Minibinder variants against a SUKH-4 immunity protein

The target was the SUKH-4 immunity protein of a toxin-antitoxin system from Actinomycetes, or possibly one domain of it.

Target sequence: MLFDITRSELADIFGESRLTTLPATAFPPSAADTEGARLLRTVGVPADTLWLRELDEERGTLPLVQDVVDVEEFEDASPDAGEWPVIGWLLNAHLALDPRSGKVYAFDADEETAQALHTDVSSLIQVTLRFQRLLEEFTFSSSSSSSSSDDSDEEADFERLERETERIRQETSSVDPLPFQDDETAWTVISEEIAAGQRFEGDSPGGRALHG

Starting binder sequence: MSEEARELIELIREKLAEFGALFAELLAAGGDDEEAADALYRRFQKFSKRIRKGVRALDDPEDKKAVKREFFRQFNKHFPGENFRYFFKVYKR

Modelled complex:
């Protein structure tokens, strides 16, 4: 496991009541005993994460890749990719756990591409935690959008936010080369969106500062 | 500033105002039309991708900063936090 992530570490950051797990019954037998499934069952992620799949009341199990895309259209997909559980949705892509390799793949139906996005689920959880924490904790020194003397504060805030997203990219890439492997990965796009002030919740410090 | 950067900034101002207004209309109508919201969000993502590619193609780092800063300003002007929560809920499958 690339990142040594524990439930107690997440609980210290977000509070125990904010952590969400998937039930053991959500996973197909092929994936149930994987380290990735274990992490999603036992460690969890903060509620309202960017990607975590909500289970359908009636279904109670994760969909498979074949349930959400036409696998035959994906020339670069593994022959068994249709059987992989879909654990999330990030931008335009379904996130699926390959039970054999432990990798998380992004299946983009519009581009018809299947790209390895994380070496393992611990990498997915780690990147998620880094950005979620940034979105919830980042503070702006100014909320003004006028051309007054406060413009220098806004530019400094923008540059500081950009540095924080770049730090996440660099530190992640030093351990897992996949999430930021090119300019078009879901995490590269999300990092740029956050740096542009997107995805801040209205009741977070950043959202209150940006939106008033 | 290069002509390319200026053109990107003008496009950002026009399109973010347009997208912000359209999403506000969806929210004012009750916010329960998932298909319309998803379609509009996909149009927004396509536009955002166009801008990111344009920024990468610029030569001058100061032009890149200026365009990114303008996107930051215009997005926060036209997409209050309530509109973004609507995006997140609808986009999630």
């Amino acid at each position: 496991m690339l990142f040594d992530i524990t439930r107690s570490e997440l609980a210290d950051i977000f509070g125990e009541s904010r952590l969400t797990t998937l039930p053991a019954t959500a996973f197909p037998p092929s994936a149930a005993d994987t380290e990735g499934a274990r992490l999603l069952r036992t460690v969890g992620v903060p509620a309202d994460t960017l990607w975590l799949r909500e289970l359908d009341e009636e279904r109670g199990t994760l969909p498979l890749v074949q349930d959400v895309v036409d696998v035959e259209e994906f020339e670069d997909a593994s022959p068994d990719a249709g059987e992989w559980p879909v654990i999330g949705w990030l931008l335009n892509a379904h996130l699926a756990l390959d039970p054999r390799s432990g990798k998380v793949y992004a299946f983009d139906a519009d581009e018809e591409t299947a790209q390895a996005l994380h070496t393992d689920v611990s990498s997915l959880i780690q990147v998620t935690l880094r950005f979620q924490r940034l979105l919830e904790e980042f503070t702006f020194s100014s909320s003004s959008s006028s051309s007054s003397s406060d413009d220098s504060d806004e530019e400094a805030d923008f540059e500081r936010l950009e540095r924080e997203t770049e730090r996440i990219r660099q530190e992640t890439s030093s351990v897992d080369p996949l999430p930021f492997q090119d300019d078009e990965t879901a995490w590269t796009v999300i990092s740029e969106e956050i740096a542009a002030g997107q995805r801040f919740e209205g009741d977070s410090p950043g959202g209150r500062a940006l939106h008033g | 500033m290069s002509e390319e950067a200026r053109e990107l900034i003008e496009l950002i101002r026009e399109k973010l105002a347009e997208f912000g207004a359209l999403f506000a209309e969806l929210l004012a109508a009750g916010g329960d039309d998932e298909e319309a919201a998803d379609a509009l969000y996909r149009r927004f993502q396509k536009f955002s991708k166009r801008i990111r590619k344009g920024v990468r193609a610029l030569d001058d780092p100061e032009d890149k900063k200026a365009v990114k800063r303008e996107f930051f300003r215009q997005f926060n002007k036209h997409f209050p936090g309530e509109n973004f929560r609507y995006f997140f809920k609808v986009y999630k499958r």

All structures and binding changes here came from a computational model's assessment of each variant, not from measurement.

Round 1 swapped R56→E and F88→Y in the starting binder, the first template, and the variant underperformed in silico. In binder helix 2, R56 had formed salt bridges with target D183 and E184, while F88 in helix 4 had rested against target L50. The variant could not be placed reliably on the target. A glutamate facing two carboxylates would probably be repelled, but its effect could not be separated from that of the tyrosine.

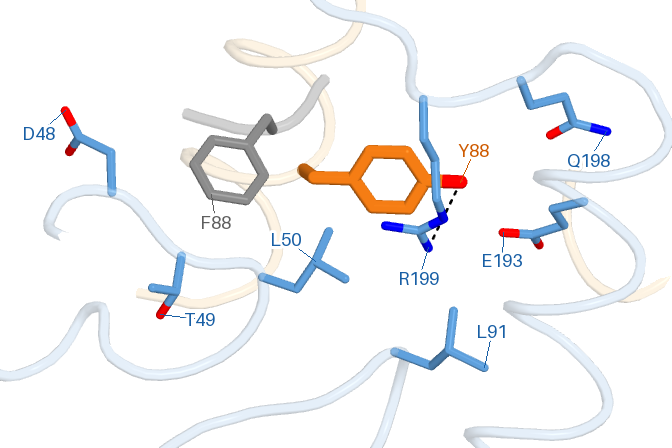
F88→Y near target L50, Q198 and R199, with the old side chain in gray, the new one in orange and target residues in blue. Here and below, any dashes link polar atoms that lie close in one sampled model; the description keeps to bonds found in a majority of the models.

Round 2 tried K65→L in helix 3, which was predicted to be deleterious. The lysine had paired with target E159, and no dependable binding arrangement emerged for the variant. Leucine can offer a carboxylate neither a charge nor a side-chain hydrogen bond, which may explain the loss.

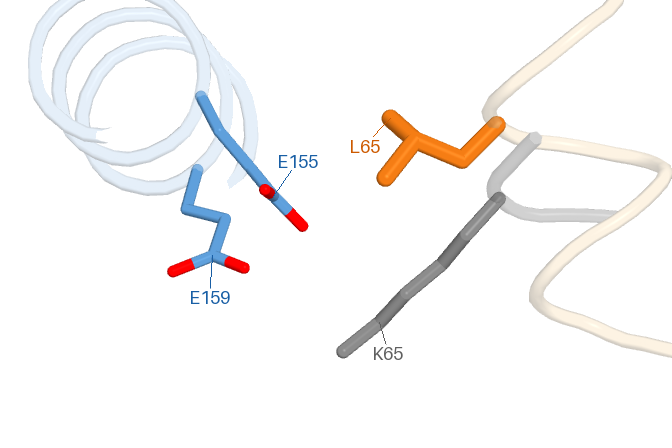
K65→L beside target E155 and E159.

In round 3, Y91→D in helix 4 was predicted to be neutral. The tyrosine had leaned on target W89 and hydrogen-bonded to target N92. Aspartate lost both contacts but kept the backbone hydrogen bond to W89, suggesting that the aromatic ring contributed little. The template stayed the same.

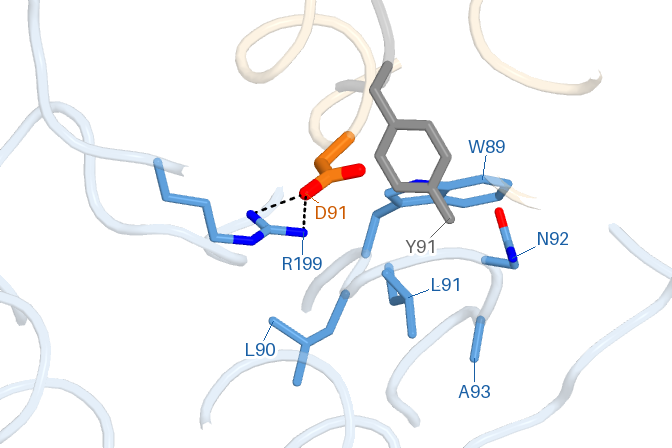
Y91→D with target W89, L91 and N92.

Round 4 combined K68→M and R69→K in helix 3, and the modelled interface deteriorated sharply. Binder K68 had formed a salt bridge with target E162, and R69 had lain against target E155 and F158 while pairing with the former. The variant's placement was uncertain. Methionine removed a charge and lysine changed the shape of another, so either swap or both could have been responsible.

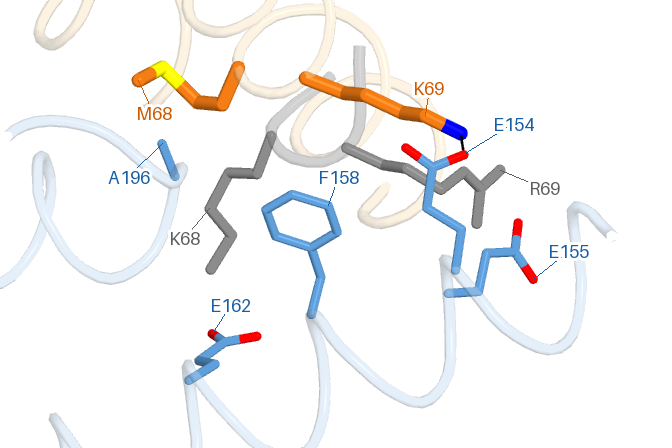
K68→M and R69→K near target E155, F158 and E162.

Round 5 made the single swap K49→I in helix 2 and gave a far poorer predicted binder. The lysine had formed a salt bridge with target E111, and the variant had no reliable bound structure. A hydrophobic, beta-branched side chain may have been a poor match for this acidic part of the target.

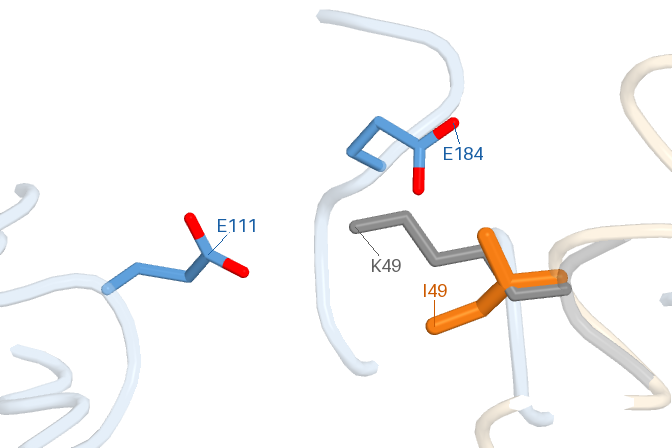
K49→I near target E111 and E184, with the variant overlaid on the earlier design's pose.

With R69→L in round 6, the modelled interface improved greatly. Leucine gave up the salt bridge to target E155 but still packed against E155 and F158. Nearby, binder K65 gained a salt bridge to E155 and binder F72 reached target E154, although binder N76 lost its hydrogen bond to target H211. A nonpolar side chain probably suited the F158 ring better than a charged one, with K65 taking over the pairing with E155. This variant became the template.

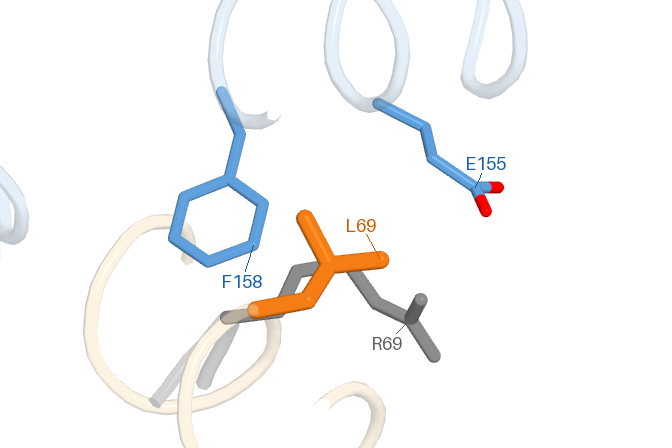
R69→L against target E155 and F158.

Round 7 paired R56→Q with R85→V and left predicted binding about level. Glutamine stayed against target D183 but lost the salt bridges that R56 made in this template to target D183 and E192. In helix 4, valine traded a salt bridge to target D203 for packing against target F200 and E201. That packing, along with a new salt bridge from binder K53 to target E184, may have offset the losses. Neither swap was kept.

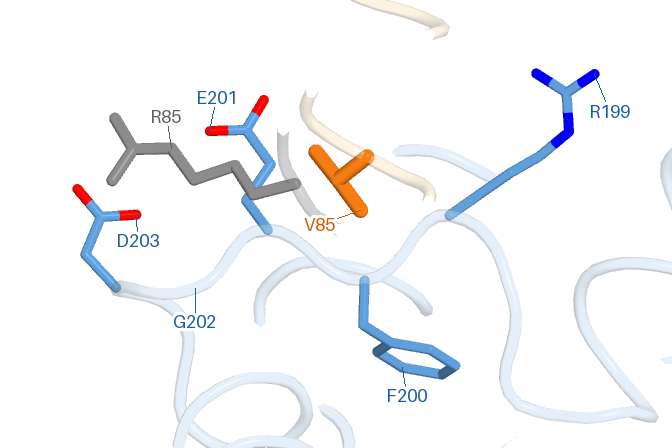
R85→V near target F200, E201 and D203.

Round 8 introduced R42→S in helix 2, and the variant underperformed by a wide margin in silico. The arginine had paired with target D110, whereas serine made no lasting contact. Binder K65 also lost its hold on target E155, and binder F71 came away from target A196, so the effect appeared to extend into helix 3.

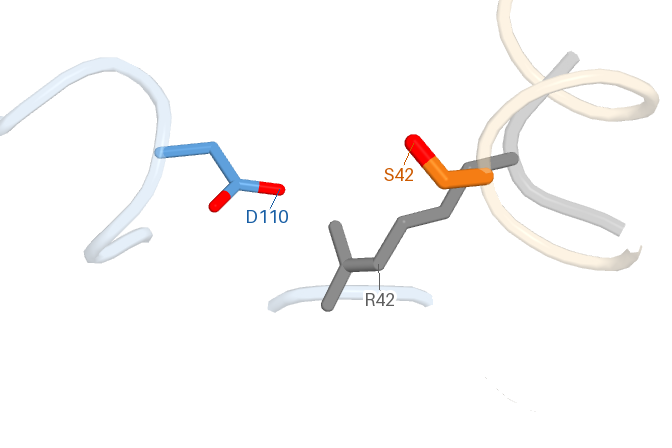
R42→S beside target D110.

In round 9, R42→K and K49→H together were predicted to be neutral. Binder K49 only grazed target E184 in this template, and histidine did the same. Lysine at 42 lost the salt bridge to target D110 just as serine had, so that bridge alone could not explain round 8. A long, positively charged side chain may have been enough, even without a fixed partner. The template was unchanged.

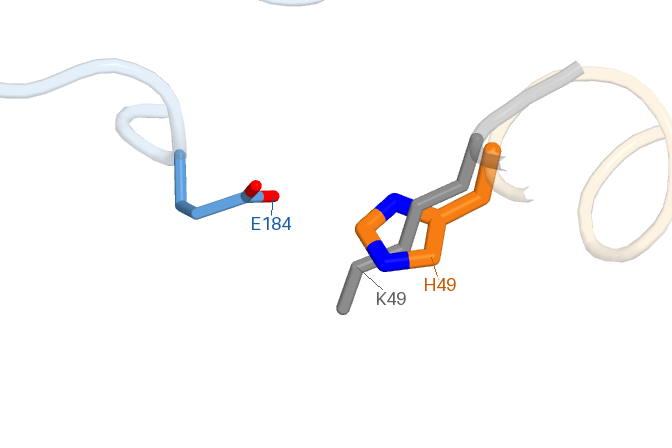
K49→H beside target E184.

Round 10 tested Q45→L with K65→Y, which roughly matched the template in silico and was not carried forward. In helix 2, leucine reduced a hydrogen bond with target E193 to a faint contact. Tyrosine replaced the salt bridges to target E155 and E159 with hydrogen bonds, and also lay against target F158. Set beside the leucine of round 2, this suggested that position 65 could do without a charge if it still offered those acids a polar group.

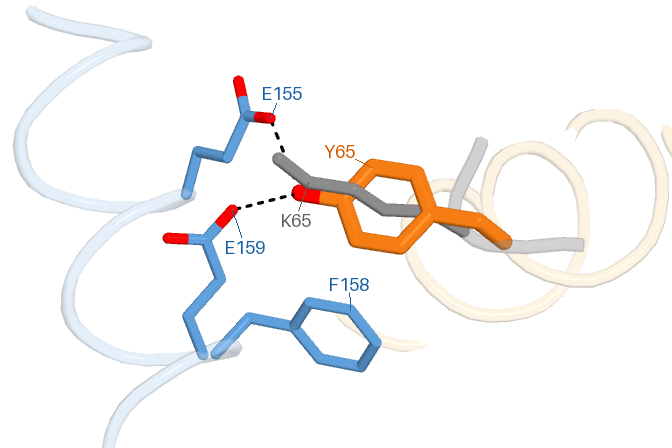
K65→Y among target E155, F158 and E159.

Round 11 brought in N76→K and Y91→Q, giving a better predicted binder. In helix 3, lysine kept the asparagine's contact with target L210 and added a salt bridge to target E154. Binder Y91 had no stable partner in this template, and glutamine only brushed target W89, L91 and N92. Elsewhere, binder Q45 gained a hydrogen bond to target N92 and binder F88 met target R199, while binder G81 lost its backbone bond to target H211. The new salt bridge was a plausible contributor, though neither swap was tested alone. Both entered the template.

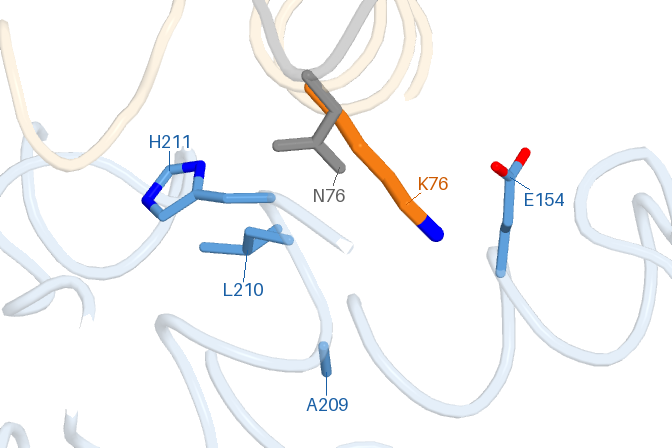
N76→K near target E154, L210 and H211.

In round 12, Q91→R and K92→R made no appreciable difference to predicted binding. Both old residues had made only glancing contacts. The two arginines settled against target W89, and R92 also reached target L50 and hydrogen-bonded to the backbone of target T49. Extra contacts at the end of helix 4 seemed to count for little, and the swaps were dropped.

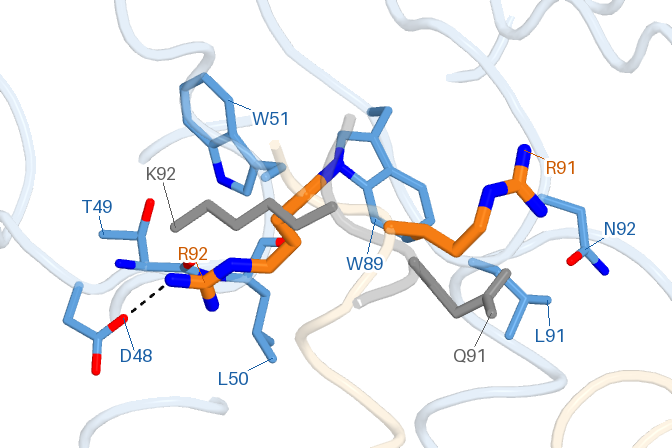
Q91→R and K92→R near target T49, L50 and W89.

Round 13 combined F72→R and K76→R, a pair predicted to be strongly deleterious. In helix 3, F72 had nestled among target F140, F158, A196 and G197, of which arginine retained only F158 and A196. The binder shifted, separating its K65 from target E159 and its K68 from target F158. Because R76 preserved the contacts with target E154 and L210, the likelier cause was the charge placed in a hydrophobic patch at position 72, although that swap was not isolated.

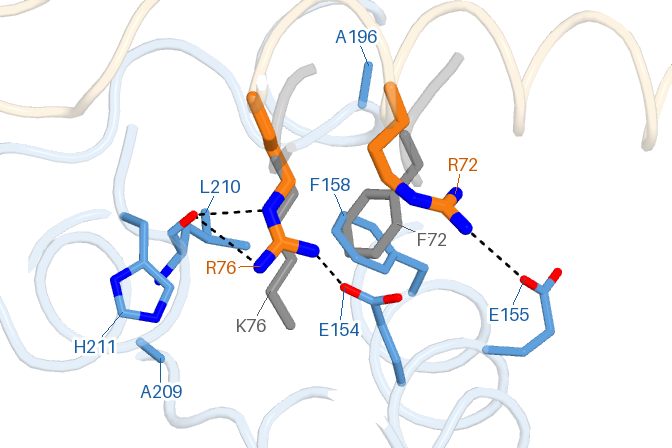
F72→R and K76→R with target E154, F158, A196 and L210.

Round 14 tried E82→D and R93→E, and the modelled interface held steady. Either acid at position 82 in helix 4 merely skimmed target G202. At the binder's C terminus, R93 had made a backbone hydrogen bond to target R53, while glutamate found no consistent partner. Both positions appeared peripheral, and the template was retained.

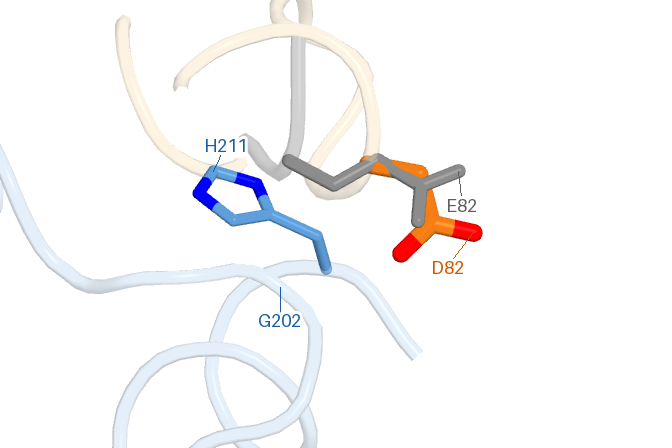
E82→D near target G202 and H211.

In round 15, F84→Y and R85→E in helix 4 outperformed the template in silico. Binder F84 had rested on target Q198 and R199. Tyrosine instead lay against target H211 and hydrogen-bonded to the backbone of target R199 and F200, which a phenylalanine side chain cannot do. Glutamate at 85 gave up a salt bridge to target E201 and a hydrogen bond to the backbone of target D48, making only light contact with target G202. Binder G81 regained its backbone bond to H211, and binder F87 and F88 gained contacts with target Q198 and F200, respectively. The added hydroxyl may have helped seat this region, but the swaps were tested only as a pair. Both were kept.

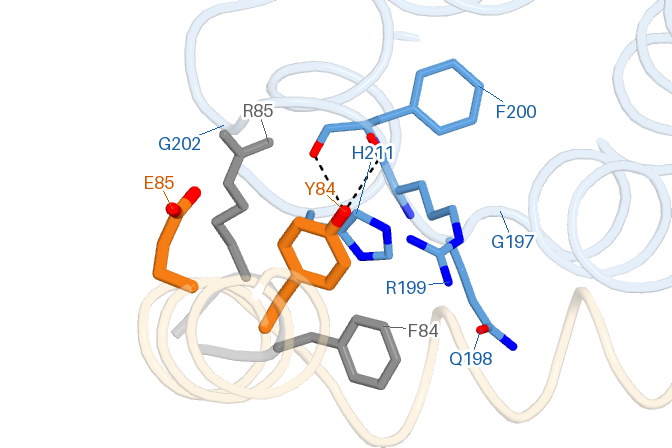
F84→Y and R85→E near target R199, F200, G202 and H211, with the old binder overlaid on the new pose.

The best design overall came from round 15 and carried R69→L, N76→K, F84→Y, R85→E and Y91→Q. It was a far better predicted binder than the start, and its interface was modelled with confidence.

Final binder sequence: MSEEARELIELIREKLAEFGALFAELLAAGGDDEEAADALYRRFQKFSKRIRKGVRALDDPEDKKAVKLEFFRQFKKHFPGENYEYFFKVQKR

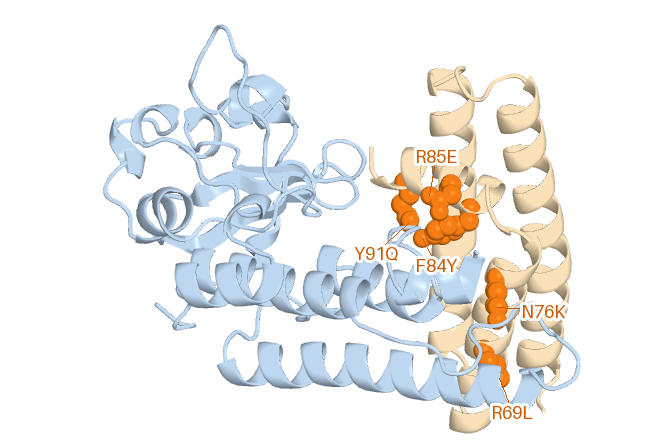
The whole final complex, with the target in pale blue, the binder in pale orange and side chains that differ from the start as orange spheres.

Against this target, the predictions favored a hydrophobic center on binder helix 3, with F72 in the patch formed by target F140, F158 and A196, and leucine at 69 against F158. Around it they favored positive side chains facing the target's acids: binder K65 with E155 and E159, K68 with E162, K76 with E154, R42 with D110, and R56 with D183 and E184. Tyrosine at 65, lysine at 42 and glutamine at 56 were tolerated within paired swaps, so not every salt bridge appeared essential. On helix 4, the preferred arrangement placed aromatic residues at 84, 87 and 88 along target Q198 to E201, with a tyrosine at 84 bonding to the target backbone. Positions 82 and 91 to 93 seemed permissive, and 85 did not need a positive charge.

The predictions disfavored serine at binder position 42 and aliphatic replacements for the lysines at 49 and 65. On the less certain evidence of paired swaps, they also argued against arginine at 72, an acid at 56, and methionine at 68 combined with lysine at 69.